Engineer: A tyrosine stands out on this target, a DNA packaging protein from Fructilactobacillus. It ends a helical run of tyrosines and threonines at the site for a 68-residue minibinder.

The target sequence: MLLLNTDEDLNSLKDTLRILTDEDDSILRNYLNTAEVSLQTAVGKDFNGFYSNDDVKTLYRTACYALAGTLYTYRVSVTDSAQYPVNSTYDSIVGALRGMYLQAESEAENG

The starting binder: SELEAYLRLADESFPQVEAGQRENARADGIDPNGPRFKERVRQRYALNRMLYTGLYQLEVLRRRRAAQ

Structure prediction before any mutation:
């Protein structure tokens, strides 16, 4: 399920990257959608409003914007194999989200 | 503020990030004195600061949970 497929999130991503035009709106949405699929694959599917929690959604949005921004930065690479990792900071945020997800699953099973 | 300390760390780490961008630009045939390279650097600068803000937010969350 796409949680950031809104004009507000597209504009926030553009503001983060300081993009002032609309020329790349379609590709930015594609990268943001790709980032959401990647994040939910790594962390887990939404359940019981997990991604609606303010702390979770803040970290999820940061990670998705970071991945989408990285994909956008390298969109014009002349090498076909340019798979650019985001960085260790991104990995730490994803790891925290995974830990929060496992905790939420445990609480739902015991509650 | 503690957020300002995290943003200072982002800025201190940025020369390494920019060096990586210069290497990637060279591999991509992008003129490192041209506007496309400057745009890449500006975008990575903003992204790097956003990521460090995320680290700050994560640290705040960890402290809140540890105090419970």
């Amino acid at each position: 399920m796409l949680l950031l497929n809104t004009d507000e999130d597209l504009n926030s991503l553009k503001d983060t990257l300081r993009i002032l035009t609309d020329e790349d709106d379609s590709i930015l949405r594609n990268y943001l959608n790709t980032a959401e699929v990647s994040l939910q694959t790594a962390v887990g599917k939404d359940f019981n409003g997990f991604y609606s929690n303010d702390d979770v959604k803040t970290l999820y949005r940061t990670a998705c914007y970071a991945l989408a921004g990285t994909l956008y930065t390298y969109r014009v690479s002349v090498t076909d194999s340019a798979q650019y990792p985001v960085n260790s900071t991104y990995d730490s945020i994803v790891g925290a989200l995974r830990g929060m997800y496992l905790q939420a699953e445990s609480e739902a099973e015991n509650g | 503020s503690e957020l300002e300390a995290y943003l200072r760390l982002a800025d201190e780490s940025f020369p390494q990030v920019e060096a990586g961008q210069r290497e990637n630009a060279r591999a991509d045939g992008i003129d490192p004195n041209g506007p496309r390279f400057k745009e890449r650097v500006r975008q990575r600068y903003a992204l790097n600061r956003m990521l460090y803000t995320g680290l700050y937010q994560l640290e705040v969350l960890r402290r809140r949970r540890a105090a419970q």

Analyst: That is the target's Tyr74. All structures and binding effects here are computed rather than measured, so they may be mistaken. Each candidate is compared with the baseline, the best design so far. The starting binder has no reliably predicted placement on the target.

Engineer: Then binder Ala27, in the first helix, has no known partner. Is A27G harmful or helpful to the complex?

Analyst: Neither; it is predicted to be roughly neutral. Glycine removes a methyl group and loosens the backbone, but the placement stays uncertain and the baseline stands.

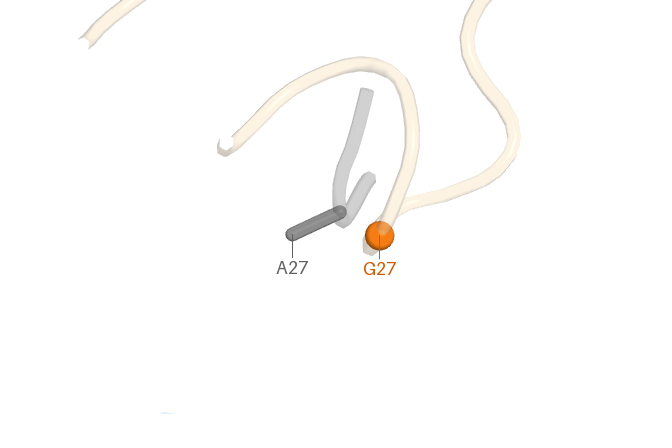
A27G, with no target residue near enough to draw; close-ups show the old side chain in gray, the new in orange and target residues in blue. These views use one predicted model apiece and draw its polar contacts as dashes; the text counts only contacts that most of the models share.

Engineer: Binder Leu58, in the second helix, also lacks assigned contacts. Does L58N damage the interface?

Analyst: Yes, predicted binding suffers. No dependable pose shows why, though asparagine is more polar than leucine and less suited to a helix.

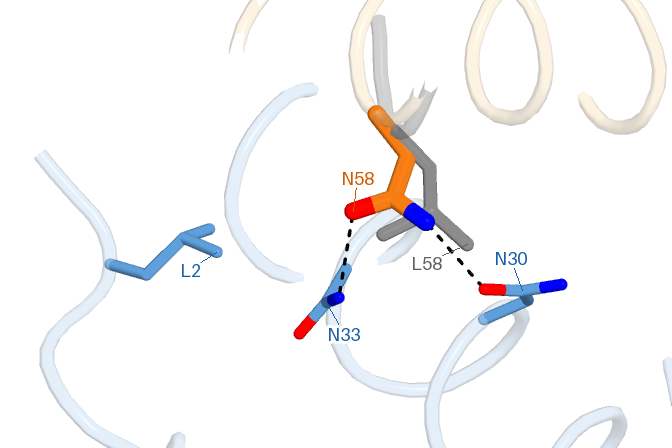
L58N with target Leu2, Asn30 and Asn33, the old binder overlaid on the new pose.

Engineer: What consequence does D28L have, in the binder's first helix, where the aspartate's partners are unknown?

Analyst: None to speak of; computed binding is about the same. Trading a negative charge for a hydrophobic group leaves the docking unresolved.

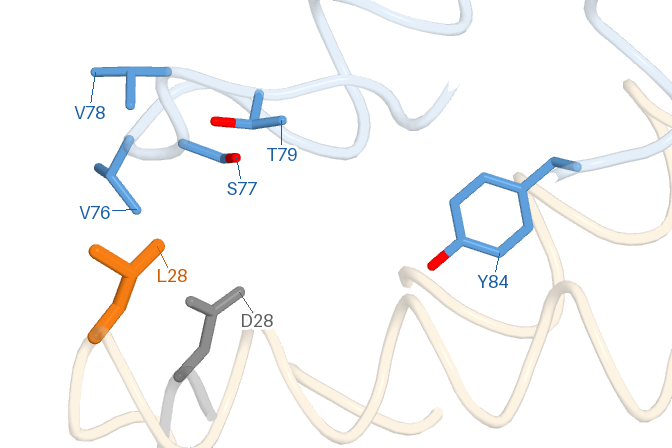
D28L near target Val76, Ser77, Val78, Thr79 and Tyr84.

Engineer: Binder Arg44, in the second helix, has no established contacts either. What does R44Y do to affinity?

Analyst: Nothing meaningful; predicted affinity holds steady. An aromatic ring replaces a flexible, positive side chain without settling the binder anywhere.

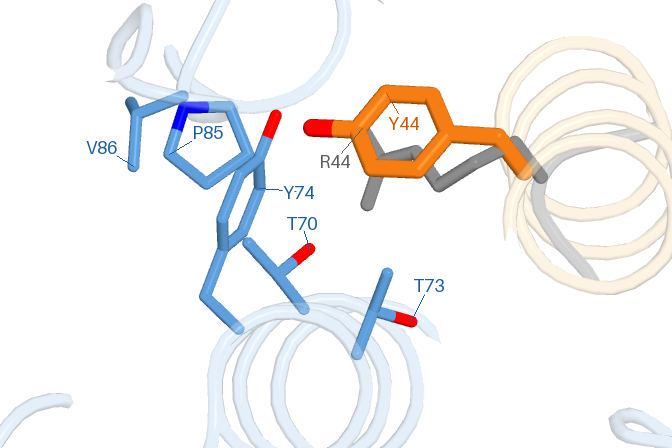
R44Y near target Thr70, Thr73, Tyr74, Pro85 and Val86.

Engineer: Binder Leu47 lies a turn further on, its neighbours likewise uncertain. Does the L47F variant bind more tightly than the baseline?

Analyst: No; modelled binding is weaker. The ring may be too bulky, but there is no trustworthy pose to check that against.

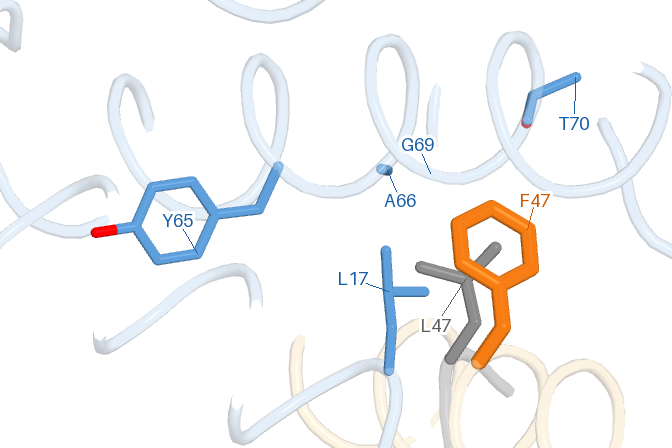
L47F near target Leu17, Tyr65, Ala66, Gly69 and Thr70.

Engineer: Is L58F harmful or helpful, at that second-helix binder leucine with no assigned partner?

Analyst: Harmful, by prediction, and the placement remains unclear. Phenylalanine is hydrophobic, so hydrophobicity alone seems not to be enough here.

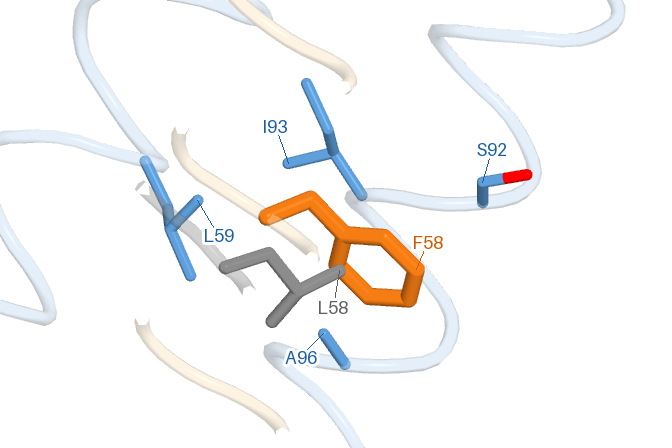
L58F near target Leu59, Ser92, Ile93 and Ala96.

Engineer: Binder Arg64 sits near the end of the second helix, with no contacts we can trust. Does R64Q damage the interface?

Analyst: Yes, binding is expected to suffer. Glutamine keeps polarity but drops the positive charge, which may matter, though the pose is too uncertain to say.

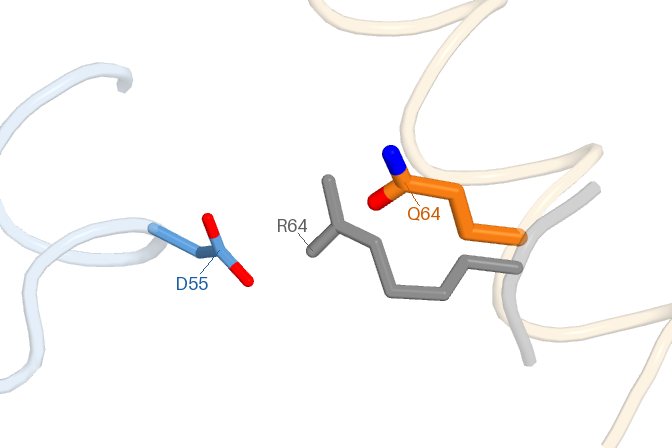
R64Q near target Asp55.

Engineer: What consequence does L58Y have, with the binder leucine's contacts still undefined?

Analyst: Predicted binding becomes weaker, again without a reliable pose. Asparagine and both aromatics fall short, which suggests this position prefers a nonpolar side chain of about leucine's size.

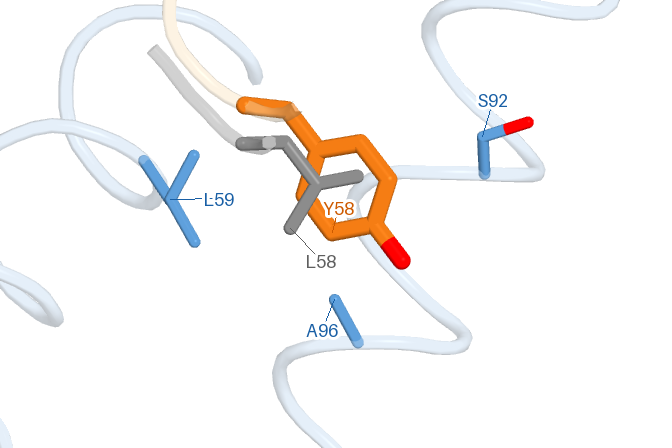
L58Y near target Leu59, Ser92 and Ala96.

Engineer: Binder Met50, midway along the second helix, has no known partner. What does M50E do to affinity?

Analyst: It lowers the computed affinity. The docking is unresolved, but if this methionine gets buried, a charge in its place would be costly to strip of water.

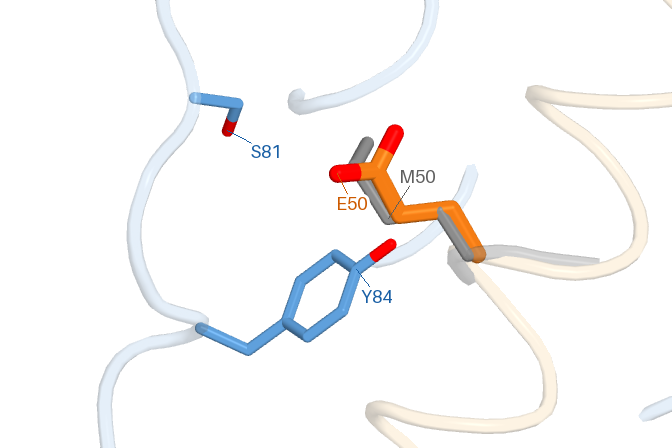
M50E with target Ser81 and Tyr84, the old binder overlaid on the new pose.

Engineer: Binder Asp28 still has no assigned contacts. Does the D28Y variant bind more tightly?

Analyst: No, predicted binding is essentially unchanged, and no clear pose emerges. Like leucine, tyrosine makes little difference at this first-helix position.

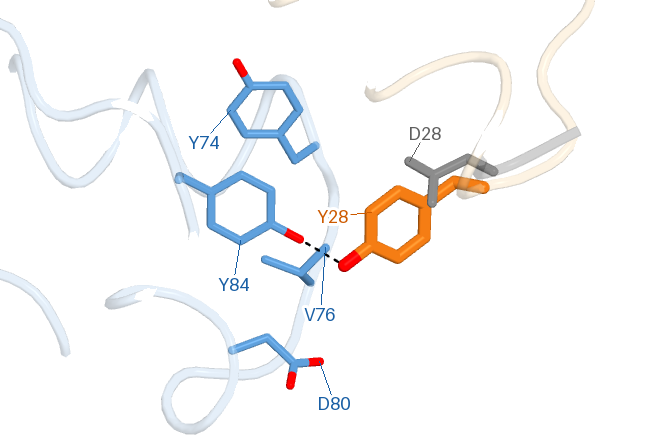
D28Y with target Tyr74, Val76, Asp80 and Tyr84, the old binder overlaid on the new pose.

Engineer: Binder Gly54, in the second helix, has no side chain and no known contacts. Is G54Y harmful or helpful?

Analyst: Harmful, in the prediction. A large ring could keep the helix from approaching the target, but with the placement uncertain that is a guess. The baseline is still the starting sequence.

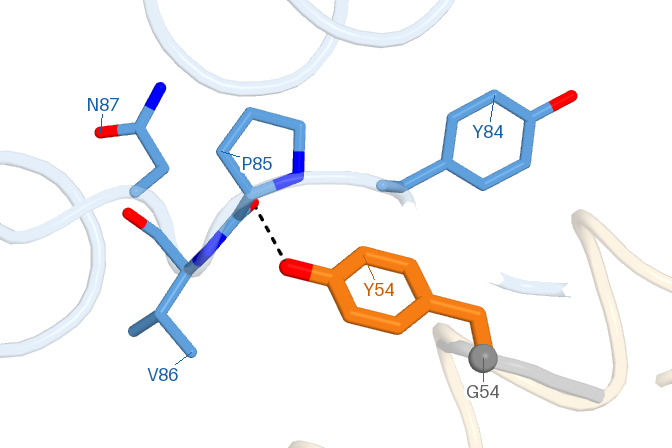
G54Y with target Tyr84, Pro85, Val86 and Asn87, the old binder overlaid on the new pose.

Engineer: Binder Leu47, in that same helix, remains without defined partners. Does L47I damage the interface?

Analyst: No, predicted binding benefits greatly, and the binder now has a credible pose. Ile47 rests against target Leu17, Ala66 and Gly69. Alanine and glycine leave a shallow hollow on a helix, and isoleucine, which branches close to the backbone, plausibly fits it better than leucine or phenylalanine. L47I enters the baseline.

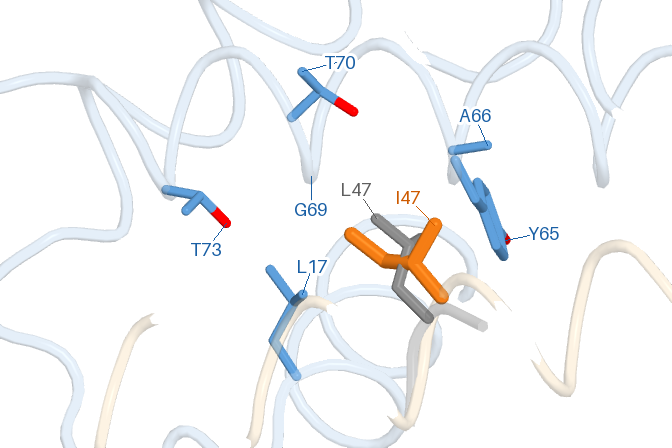
L47I near target Leu17, Tyr65, Ala66, Gly69, Thr70 and Thr73.

Engineer: In this pose, binder Ala27 in the first helix just grazes target Val78. What consequence does A27R have?

Analyst: Modelled binding becomes stronger, and the substitution is kept. Arg27 only brushes target Gln83, so the contacts do not explain the gain.

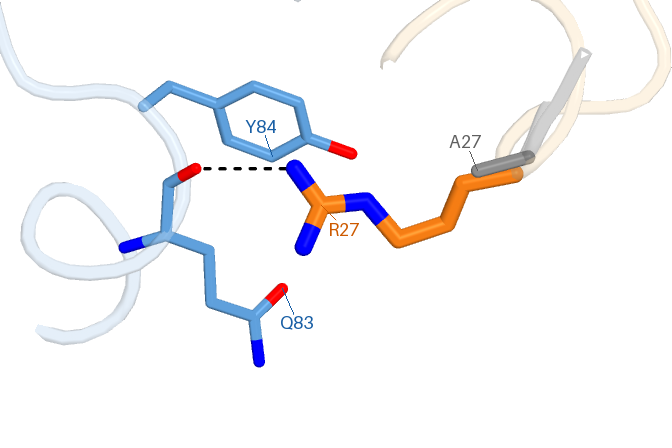
A27R near target Gln83 and Tyr84.

Engineer: Binder Tyr52, in the second helix, lies against target Thr89. What does Y52H do to affinity?

Analyst: It lowers predicted affinity sharply, and the pose is no longer reliable. Histidine is smaller and more polar, and probably cannot cover the threonine as tyrosine does. Tyr52 stays.

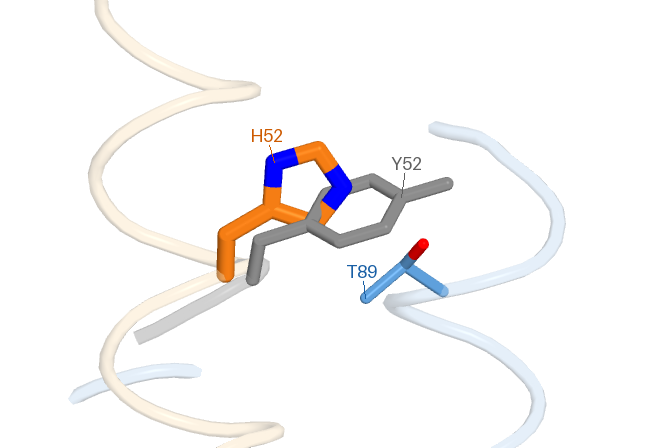
Y52H near target Thr89.

Engineer: Binder Arg27 makes only that glancing contact with target Gln83. Does the R27N variant bind more tightly?

Analyst: No, computed binding is essentially unchanged. Asn27 skims target Tyr84 instead. Apparently neither arginine's charge nor its length is essential at this edge of the interface. The baseline keeps Arg27.

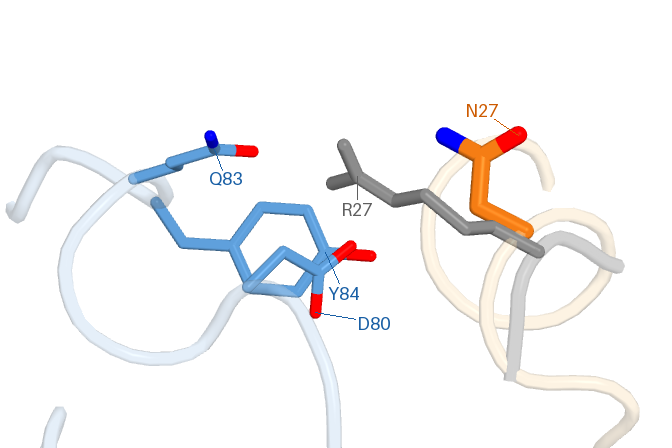
R27N near target Asp80, Gln83 and Tyr84.

Engineer: Binder Arg64, late in the second helix, now forms a salt bridge with target Asp55. Is R64W harmful or helpful?

Analyst: Very harmful, by prediction, and the binder loses its defined placement. Tryptophan cannot pair with the aspartate's charge. Together with the glutamine result, this suggests the positive charge matters. Arg64 stays.

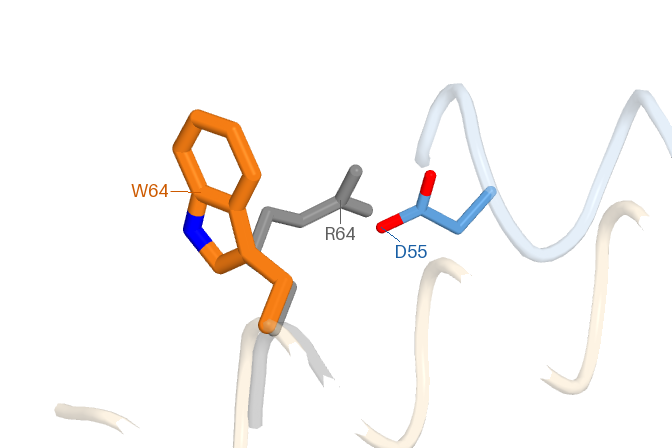
R64W with target Asp55, the variant overlaid on the earlier design's pose.

Engineer: A turn earlier, binder Leu61 sits against target Asp55 and Met100. Does L61I damage the interface?

Analyst: No, it is predicted to benefit binding. Ile61 still meets target Asp55 and swaps Met100 for Leu59. Binder Gln57 now touches target Thr58, and binder Arg65 hydrogen-bonds to target Asn53 and leans on Asp55, while binder Arg44 loses contact with target Thr73. The changed branching may seat this end of the helix more snugly. L61I is carried forward.

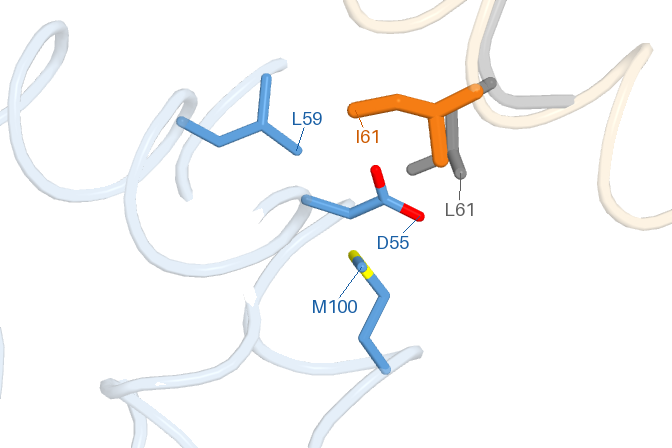
L61I near target Asp55, Leu59 and Met100.

Engineer: Binder Gln21, in the first helix, hydrogen-bonds to target Tyr74. What consequence does Q21V have?

Analyst: Predicted binding becomes stronger, although Val21 hardly reaches Tyr74. Hydrogen bonds from binder Asp28 to target Tyr84 and from binder Arg44 to the backbone of target Val86 also disappear. In exchange, Arg44 settles against target Thr73 and Tyr74. The shorter valine may make room for that packing, and exposed hydrogen bonds often add little because water competes for them. Q21V joins the baseline.

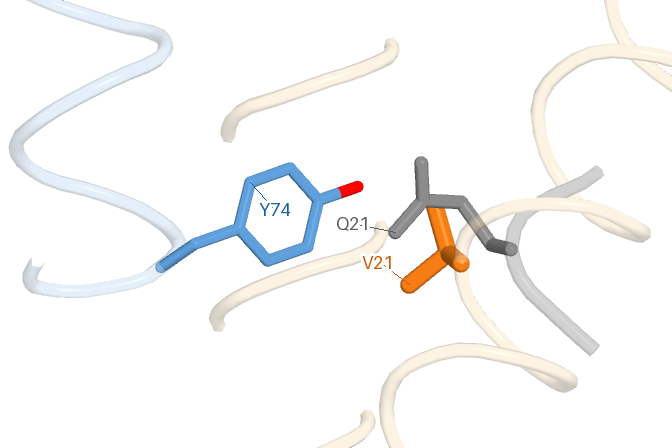
Q21V near target Tyr74.

Engineer: Binder Leu55, in the second helix, rests on target Thr89. What does L55I do to affinity?

Analyst: Nothing meaningful; expected affinity holds steady. Ile55 keeps target Thr89 and also reaches Ile93, so an added contact need not bring a gain. Either isomer seems to suit this spot, and Leu55 stays.

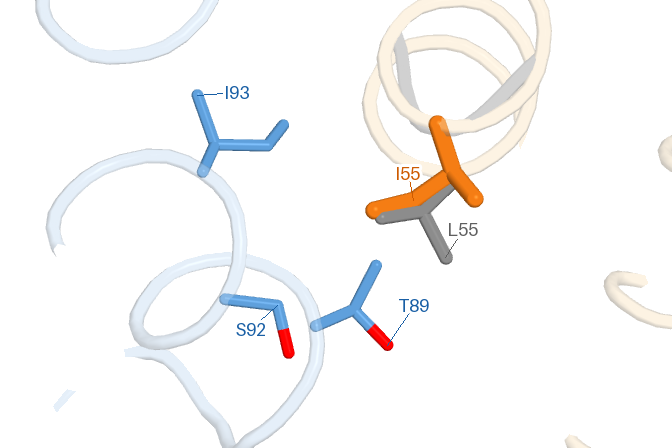
L55I near target Thr89, Ser92 and Ile93.

Engineer: Which design comes out best overall?

Analyst: The one carrying Q21V+A27R+L47I+L61I. It is predicted to bind far better than the start, with a confidently modelled interface.

Its sequence: SELEAYLRLADESFPQVEAGVRENARRDGIDPNGPRFKERVRQRYAINRMLYTGLYQLEVIRRRRAAQ

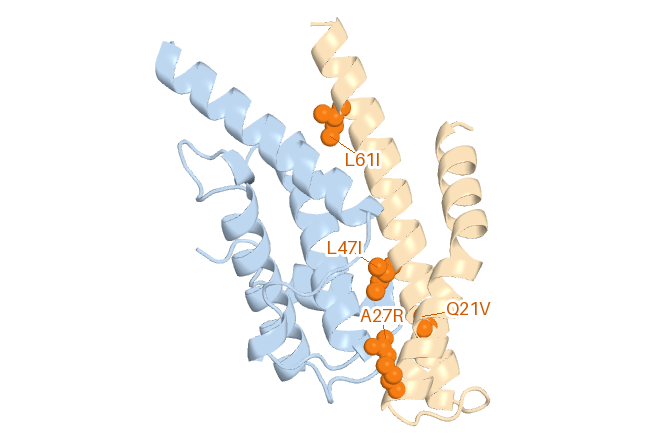
The whole final complex, with the target in pale blue, the binder in pale orange and the side chains that differ from the start as orange spheres.

Engineer: So what does this target want from a binder?

Analyst: The predictions favor a long helix laid across the target's helices, with a hydrophobic middle and polar ends. The clearest preference is isoleucine at binder position 47, against target Leu17, Ala66 and Gly69. Around it, binder Met50 meets target Thr16, Tyr65 and Ala66, and binder Leu51 meets target Ala66, Thr89 and Tyr90. Target Thr89 is also covered by binder Tyr52 and by leucine or isoleucine at 55. Binder Leu58 lies on target Leu59 and Ala96, and isoleucine is favored beside it at 61.

At one end, positive side chains suit target Asp55, which forms salt bridges with binder Arg64 and Arg65. At the other, binder Gln43 and Arg44 hydrogen-bond to target Thr73 and Thr70 respectively, while binder Asn24, Arg40 and Arg44 gather around target Tyr74. Nearby, valine is favored over glutamine at binder position 21, and arginine or asparagine serves at 27.

The predictions argue most strongly against histidine at binder position 52 and tryptophan at 64. They also disfavor phenylalanine at 47, glutamate at 50, tyrosine at 54, asparagine or an aromatic at 58, and glutamine at 64, though those comparisons come from binders with no settled pose, so their structural causes are less certain.